# Fitting a nanobody to the chaperone FimC

This site on the chaperone protein FimC, from Chromobacteriaceae, mixes greasy side chains and prolines with polar and charged groups. A binder must cover the nonpolar surface without stranding the polar groups that it strips of water.

Target sequence: MKQAVWRGALALAIAGSAWTGAASAGVVVSGTRVVYKAEDREVTVKVNNPGKEPSLVQVWADKGNEKSVPDTADAPFLIMPPIFRVDPAKGQTLRLTFTGADLPKERESVFWLNVLDVPPLPKAASEQRNFMQVAFRSRIKLFYRPVGLPGTPDEAADKLSWSLLPQAGGKGYMLRASNQAAYHVSLNRAVLLVGKHEYETDGGMVPPGGSHDFALKDLKLKPEGALKLNYESINDYGAPVAHSISLAH

Starting nanobody: QVQLVESGGGSVQAGGSLRLSCAASGSTSSILAMAWFRQAPGKGREGVAVIARLASYADAVKGRFTISQDNAKNTLYLQMNSLKPEDTAMYYCAALTSDSDDSDLFGPKAYDYWGQGTQVTVSS

Here is the predicted structure of the unmutated complex.
């Protein structure tokens, strides 16, 4: 019930503000994920400032703690430079180097690259001391990919196994995606078609050799008949890829 | 114009602690970032810790040193714990207020104001 109000307001705000001023909002990272292949000595990430003011940018990597700071960064990567200035219409190339931690060799590991963008205060605001400084933090998936993994990331996304399961406590239904591949599969959304009705999930990520449960919004009764599932994965380049399957009932 | 004055240096035995202070005065509202650098004899200045919105540290001092600031006093601090003889150096406070050609804030060329330095000597 509370989520329905937030869904409506959030969707309108996101749709209304989506990319109308994207060029005016802080620094932009090239790409929405980073793939670090184990055979590479380094990987580069480009950060650009399309805005009109300089920005200070701080970067660090963590193992999944969303409240991490540079001092508590715990991912096995050296990032150079870790803090830098980006002038308007300029960019900075980040160099990421794996530091040799003992990670699984048979499956991909995931980490998060944090990019904190701190634009300067306007001169008038800083003189008046009535202005709050706004900072933007982006969390970008950083995949460590061992040499010689079987299959491909695209095959992993296409070959997910899906089950429709009831949620505990009579709270409706969920979809379980199971991933037997060696790669993470990121999903923007999944939509279950039941006759003329569509039931949607939020996004999520299915780890290699694991599963992820996606709650179906508004599906309360066991569906009857043939079911079709459309889902959208995100590939290594950040592009959406559509998939369509028949779901066994 | 910004003036920076360091204090708190001295001699300490290995494993000891020191706290450095840097008092900033003048046009301090124009400061975008502050840092501690150090210079051992015969070496260039190297970045130790940088603070803007958040703190960032050189690998050699991570977990041992803490940079912080007290905006009410316009003072930057460096708490140095578990000191090693290799930490022996002249320590400098630096501030960035304007554009710079060097974008790397761990590099000394990124900063336009410097203090005179305070000596830290760590004996074994």
């Amino acid at each position: 019930m509370k989520q329905a109000v937030w869904r409506g307001a959030l969707a309108l705000a996101i749709a209304g503000s989506a990319w109308t001023g994207a060029a005016s909002a802080g620094v932009v990272v090239s790409g929405t994920r980073v793939v670090y292949k184990a055979e590479d000595r380094e990987v580069t990430v480009k950060v650009n400032n399309p805005g009109k003011e300089p920005s200070l940018v701080q970067v660090w990597a963590d193992k999944g703690n969303e409240k991490s700071v540079p001092d508590t960064a715990d991912a096995p990567f050296l990032i150079m430079p870790p803090i830098f200035r980006v002038d308007p219409a300029k960019g900075q190339t980040l160099r990421l180097t794996f530091t040799g931690a003992d990670l699984p060799k048979e499956r991909e590991s995931v980490f998060w690259l944090n990019v904190l963008d701190v634009p300067p205060l306007p001169k008038a605001a800083s003189e008046q001391r009535n202005f709050m400084q706004v900072a933007f933090r982006s969390r970008i998936k950083l995949f460590y990919r061992p040499v010689g993994l079987p299959g491909t990331p695209d095959e992993a996304a296409d070959k997910l196994s899906w089950s429709l399961l009831p949620q505990a406590g009579g709270k409706g239904y969920m979809l379980r995606a199971s991933n037997q591949a060696a790669y993470h599969v990121s999903l923007n959304r999944a939509v279950l078609l039941v006759g003329k009705h569509e039931y949607e999930t939020d996004g999520g990520m299915v780890p290699p050799g694991g599963s992820h449960d996606f709650a179906l919004k508004d599906l309360k009764l066991k569906p009857e008949g043939a079911l079709k599932l459309n889902y959208e994965s995100i590939n290594d380049y950040g592009a959406p890829v559509a998939h369509s399957i028949s779901l066994a009932h | 114009q910004v003036q920076l004055v360091e204090s708190g240096g001295g001699s300490v035995q290995a494993g000891g602690s020191l706290r450095l202070s840097c008092a900033a005065s003048g046009s301090t509202s124009s400061i975008l970032a502050m840092a501690w650098f150090r210079q051992a004899p015969g070496k260039g200045r190297e970045g130790v810790a940088v603070i803007a919105r958040l703190a960032s540290y050189a690998d050699a001092v991570k977990g041992r040193f803490t940079i912080s600031q007290d905006n009410a006093k316009n003072t930057l601090y460096l708490q140095m714990n578990s000191l090693k003889p290799e930490d022996t150096a002249m320590y400098y406070c630096a501030a960035l207020t304007s554009d710079s050609d060097d974008s790397d804030l761990f590099g000394p060329k990124a900063y336009d104001y410097w203090g005179q330095g305070t000596q830290v000597t760590v004996s074994s």

Numbering runs sequentially along each chain, not by an antibody scheme. All structures and binding effects here are computed predictions, not measurements. Each candidate swaps binder residues in the working design, the best so far.

## D99W/L105D

Problem: What is the predicted binding verdict on D99W/L105D, in CDR3?

Solution: Unfavorable, with much weaker binding predicted. Binder Asp99 forms a salt bridge with target Arg85, while binder Leu105 packs against target Ile83 and Phe84. The candidate has no reliable pose. Losing the charge pair or putting a carboxylate against greasy residues could each be responsible.

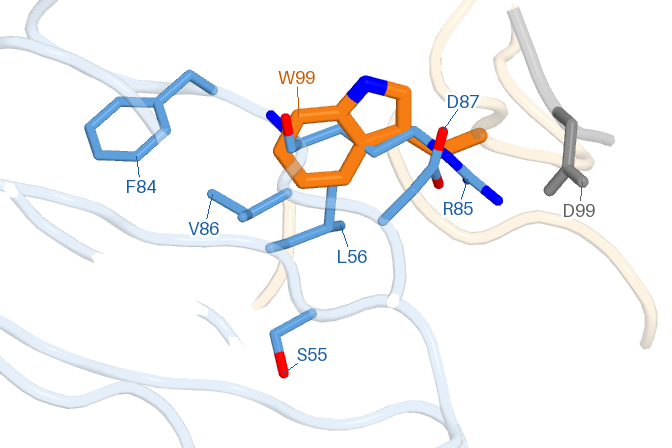
D99W overlaid on the earlier pose near target Arg85 and Asp87, with the old side chain gray, the new orange and target residues blue. Only one of the repeated predictions is pictured each time, with dashes for its possible hydrogen bonds; a bond that most other predictions lack is treated as absent in the text.

## S98L

Problem: Is S98L, in CDR3, expected to raise affinity?

Solution: No, predicted affinity is essentially unchanged. Binder Ser98 only grazes target Arg85, whereas Leu98 makes a backbone hydrogen bond to it. That bond brings no evident benefit, and the working design stays.

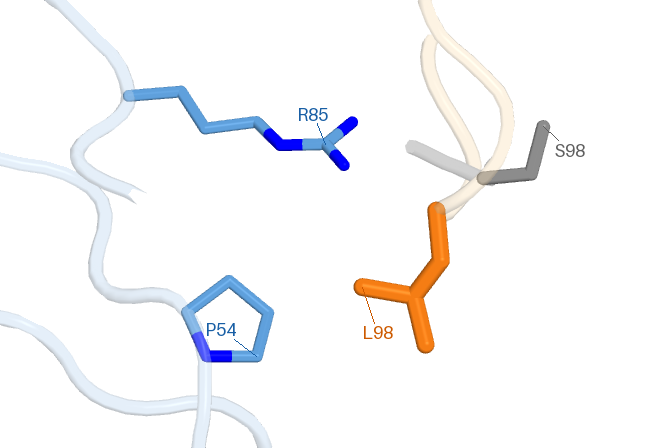
S98L with target Pro54 and Arg85.

## A52R

Problem: With A52R, in CDR2, is the binder predicted to become less sticky toward the target?

Solution: Yes, far less sticky in the model. Binder Ala52 lightly brushes target Leu56, Gln58 and Ile83. With arginine, no dependable pose emerges, probably because a long, charged side chain cannot fit this largely nonpolar spot.

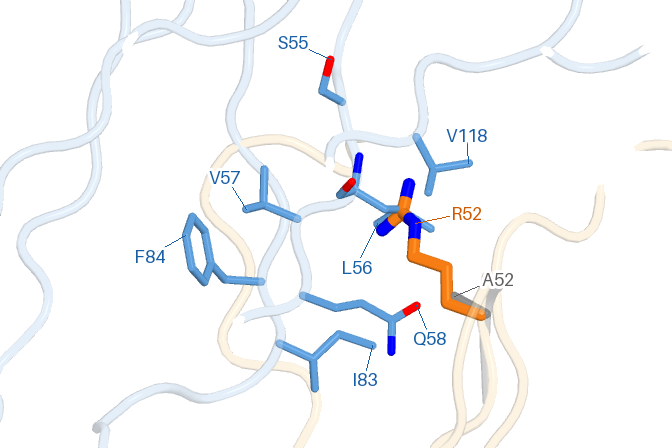
A52R overlaid on the earlier pose, with target Leu56, Gln58 and Ile83.

## L32P/S103W

Problem: How does L32P/S103W alter the modelled interaction?

Solution: The predicted interaction is diminished. Binder Leu32, in CDR1, scarcely reaches the target, but Ser103, in CDR3, pairs backbones with target Arg85 and hydrogen-bonds to target Gln92. The candidate's placement is uncertain. Proline may distort CDR1, or tryptophan may crowd CDR3.

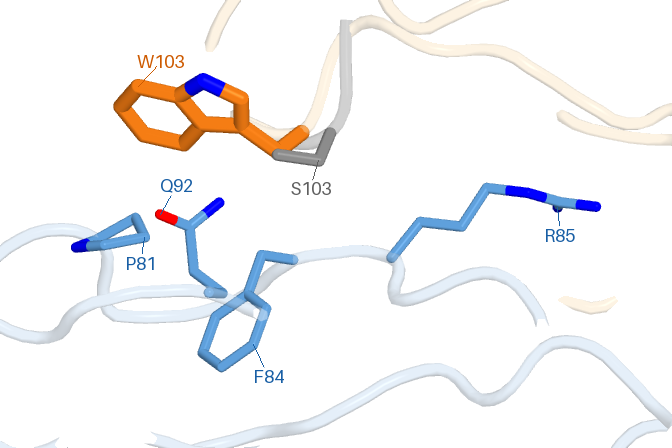
S103W with target Phe84, Arg85 and Gln92.

## L96H

Problem: Is L96H, in CDR3, a predicted upgrade over the working design?

Solution: Yes, it is a predicted upgrade. Binder Leu96 just skims target Leu56 and Arg85, while His96 hydrogen-bonds to Arg85. Binder Ser103 also gains contact with Arg85, though it releases target Gln92. An uncharged histidine can accept a hydrogen bond from arginine, which plausibly explains the gain. L96H is carried forward.

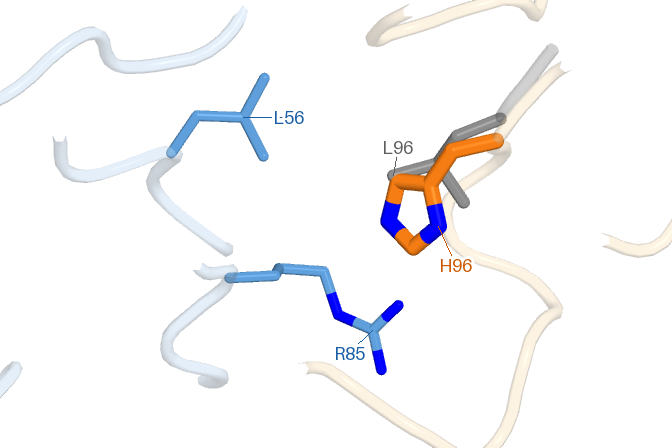
L96H with target Leu56 and Arg85.

## L54V

Problem: What is the predicted binding verdict on L54V, in CDR2?

Solution: Unfavorable, with far weaker binding expected. Binder Leu54 rests against target Trp60, Pro70 and Leu116 and makes a backbone hydrogen bond to target Gln58. The valine candidate finds no convincing pose. Shorter and branched next to the backbone, valine probably fills this hydrophobic patch poorly.

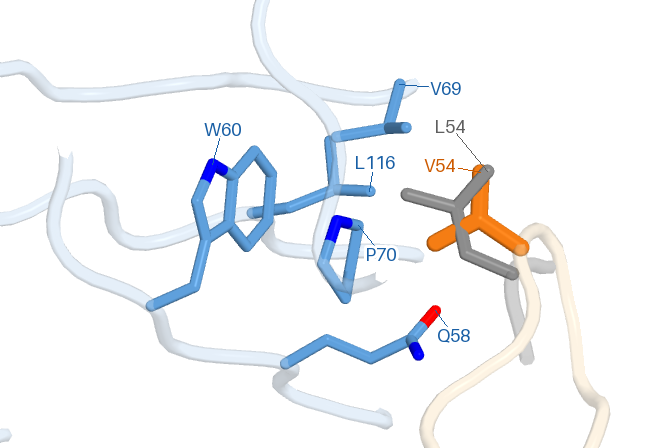
L54V with target Gln58, Trp60, Pro70 and Leu116.

## R53F/L54F

Problem: Is R53F/L54F, in CDR2, expected to raise affinity?

Solution: Yes, predicted affinity improves. Both positions keep their backbone hydrogen bonds to target Gln58. Binder Phe53 retains arginine's packing on target Leu116 and Val118 and adds Gln133 and Ala135. Binder Phe54 adds target Val69 to leucine's contacts, while framework Lys62 leaves target Asp71.

The rings appear to cover more nonpolar surface, though neither can be credited alone. Both join the working design.

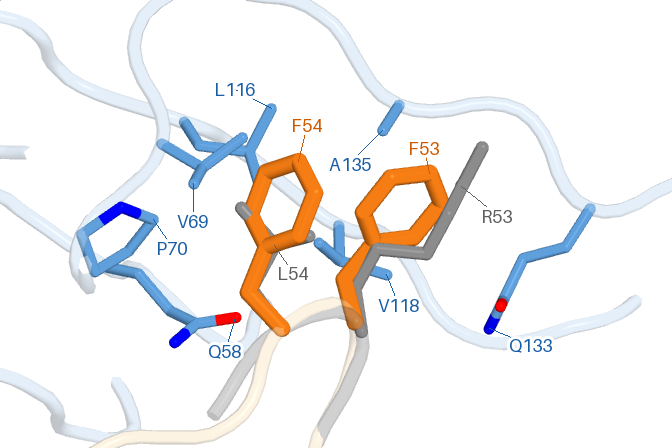
R53F/L54F with target Val69, Pro70, Leu116, Val118, Gln133 and Ala135.

## S56D/S98L

Problem: With S56D/S98L, is the binder predicted to become less sticky?

Solution: No, the model makes it stickier. In CDR2, binder Ser56 hardly meets target Gln58, whereas Asp56 packs against target Pro70. Binder Leu98 again makes its backbone hydrogen bond to target Arg85. Binder Asp102 settles against target Val86 and the like-charged Asp87, as Ser103 loses some contact with Arg85.

The earlier neutrality of S98L points toward Asp56, but the background has changed, so the credit is uncertain. Both swaps are kept.

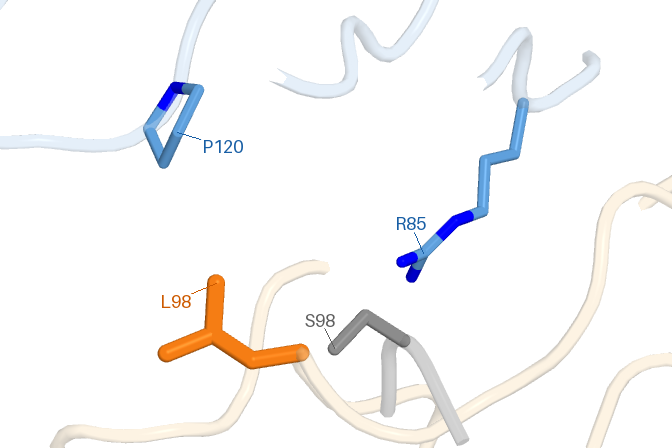
S98L with target Arg85 and Pro120.

## D102L/S103M/D104V

Problem: How does D102L/S103M/D104V, in CDR3, alter the modelled interaction?

Solution: The predicted interaction is diminished. Binder Leu102 gives up aspartate's contacts with target Arg85, Val86 and Asp87. Binder Met103 keeps the backbone pairing with Arg85 and packs against it, and Val104 touches target Pro81 as aspartate does.

However, the pose shifts, costing binder His96 its packing on Arg85 and Ser100 its backbone hydrogen bond there. Making this whole stretch greasy may unsettle the loop.

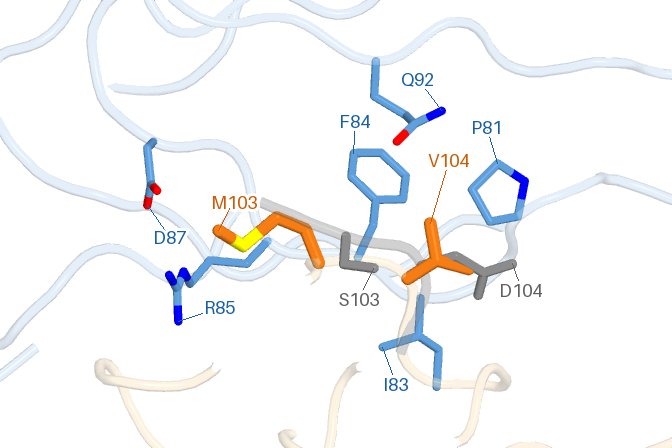
S103M and D104V with target Pro81, Phe84 and Arg85.

## D56T/Y57H

Problem: Is D56T/Y57H, in CDR2, a predicted upgrade?

Solution: No, it is predicted to be a sideways move. Binder Tyr57 by now only brushes target Asp71, whereas His57 packs against it and hydrogen-bonds through backbone and side chain. But binder Thr56 loses aspartate's packing on target Pro70, and Asp102 slips off target Val86. Gain and loss may cancel, and neither swap is adopted.

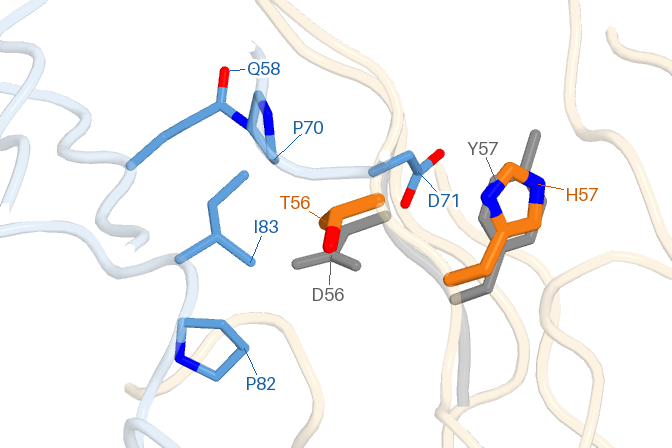
D56T/Y57H with target Gln58, Pro70 and Asp71.

## A52G/Y57H/D102S

Problem: What is the predicted binding verdict on A52G/Y57H/D102S?

Solution: Favorable, with stronger binding predicted. Binder His57 again bonds to target Asp71, this time with Asp56 retained, although that carboxylate now lies near Asp71. Binder Gly52 gives up alanine's packing on target Leu56. Binder Ser102 has no steady contact, ending aspartate's packing and its like-charge encounter with target Asp87.

Elsewhere, binder Leu98 gains target Pro54, while His96 loses packing on target Arg85 and Leu105 on target Leu56. The histidine bonds and the relieved repulsion at Asp87 are plausible causes, but neither is isolated. All three swaps are carried forward.

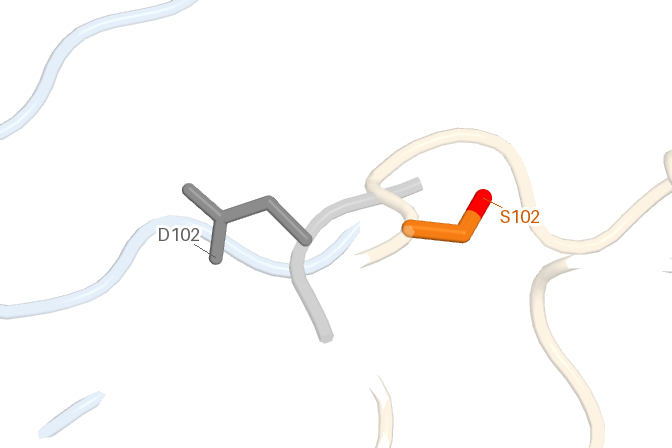
D102S with the old binder laid onto the new pose and no target residue close enough to draw.

## S103A/D104S

Problem: Is S103A/D104S, in CDR3, expected to raise affinity?

Solution: No, predicted affinity falls sharply. Binder Ser103 now only skims target Ile83, Phe84 and Arg85, and Asp104 lies against target Pro81. The candidate yields no trustworthy pose. Such modest contacts do not explain so large a loss, but these side chains may help shape the loop.

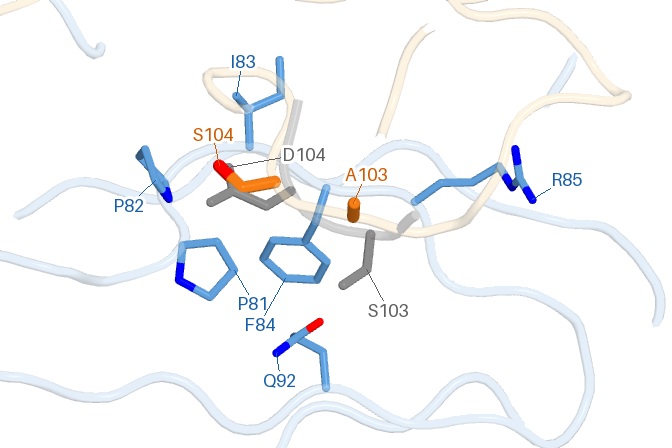
S103A/D104S overlaid on the earlier pose, with target Pro81, Ile83 and Arg85.

## V50I

Problem: With V50I, in CDR2, is the binder predicted to become less sticky?

Solution: Yes, less sticky in the model. Binder Ile50 packs on target Ile83 just as valine does, and binder Phe53 picks up target Leu10. The contacts leave the decline unexplained, though the extra carbon may crowd a snug fit.

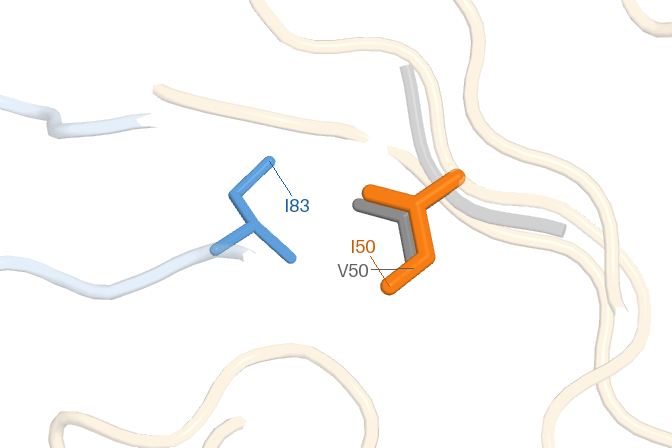
V50I with target Ile83.

## F54I/L105W

Problem: How does F54I/L105W alter the modelled interaction?

Solution: The predicted interaction is greatly diminished. Binder Phe54 covers target Trp60, Val69, Pro70 and Leu116, while binder Leu105 pairs backbones with target Ile83 and packs on Ile83 and Phe84. No credible pose remains. Isoleucine branches near the backbone like the unsuccessful valine, and tryptophan may be too bulky, so either could be at fault.

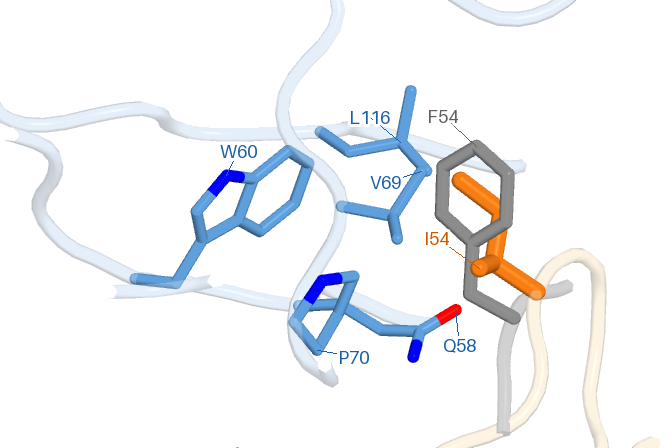
F54I with target Trp60, Val69, Pro70 and Leu116.

## What this target wants

The best design combines A52G, R53F, L54F, S56D, Y57H, L96H, S98L and D102S. Its modelled interface is confident, and its predicted binding is far better than the starting nanobody's.

Final sequence: QVQLVESGGGSVQAGGSLRLSCAASGSTSSILAMAWFRQAPGKGREGVAVIGFFADHADAVKGRFTISQDNAKNTLYLQMNSLKPEDTAMYYCAAHTLDSDSSDLFGPKAYDYWGQGTQVTVSS

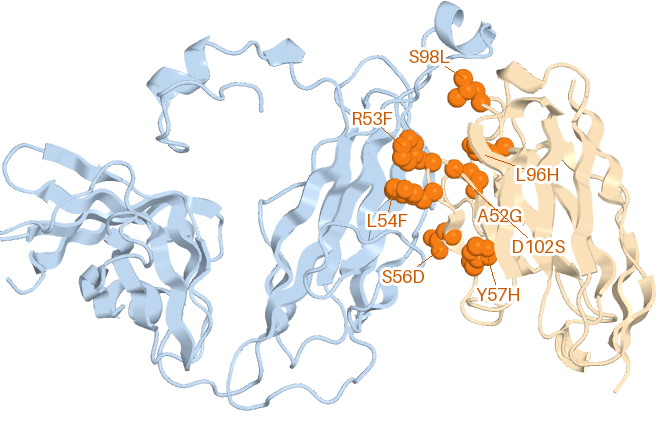
The final complex, target pale blue and binder pale orange, with side chains that differ from the start as orange spheres.

In CDR2, the predictions favor aromatic rings at binder positions 53 and 54, covering the nonpolar surface around target Trp60, Leu116 and Val118 while keeping backbone hydrogen bonds to Gln58. They also favor a small residue at 52, valine at 50, and Asp56 with His57 facing target Pro70 and Asp71.

In CDR3, they favor hydrogen bonds to target Arg85, from binder His96 and through backbone bonds involving Thr97 and Ser100. Binder Leu105 and Phe106 supply hydrophobic packing around target Ile83.

The predictions disfavor arginine at binder position 52, isoleucine at 50 and valine, perhaps also isoleucine, at 54. Every candidate that replaces Ser103, Asp104 or Leu105 also fares worse, though always with several swaps at once, so keeping that stretch is the cautious choice.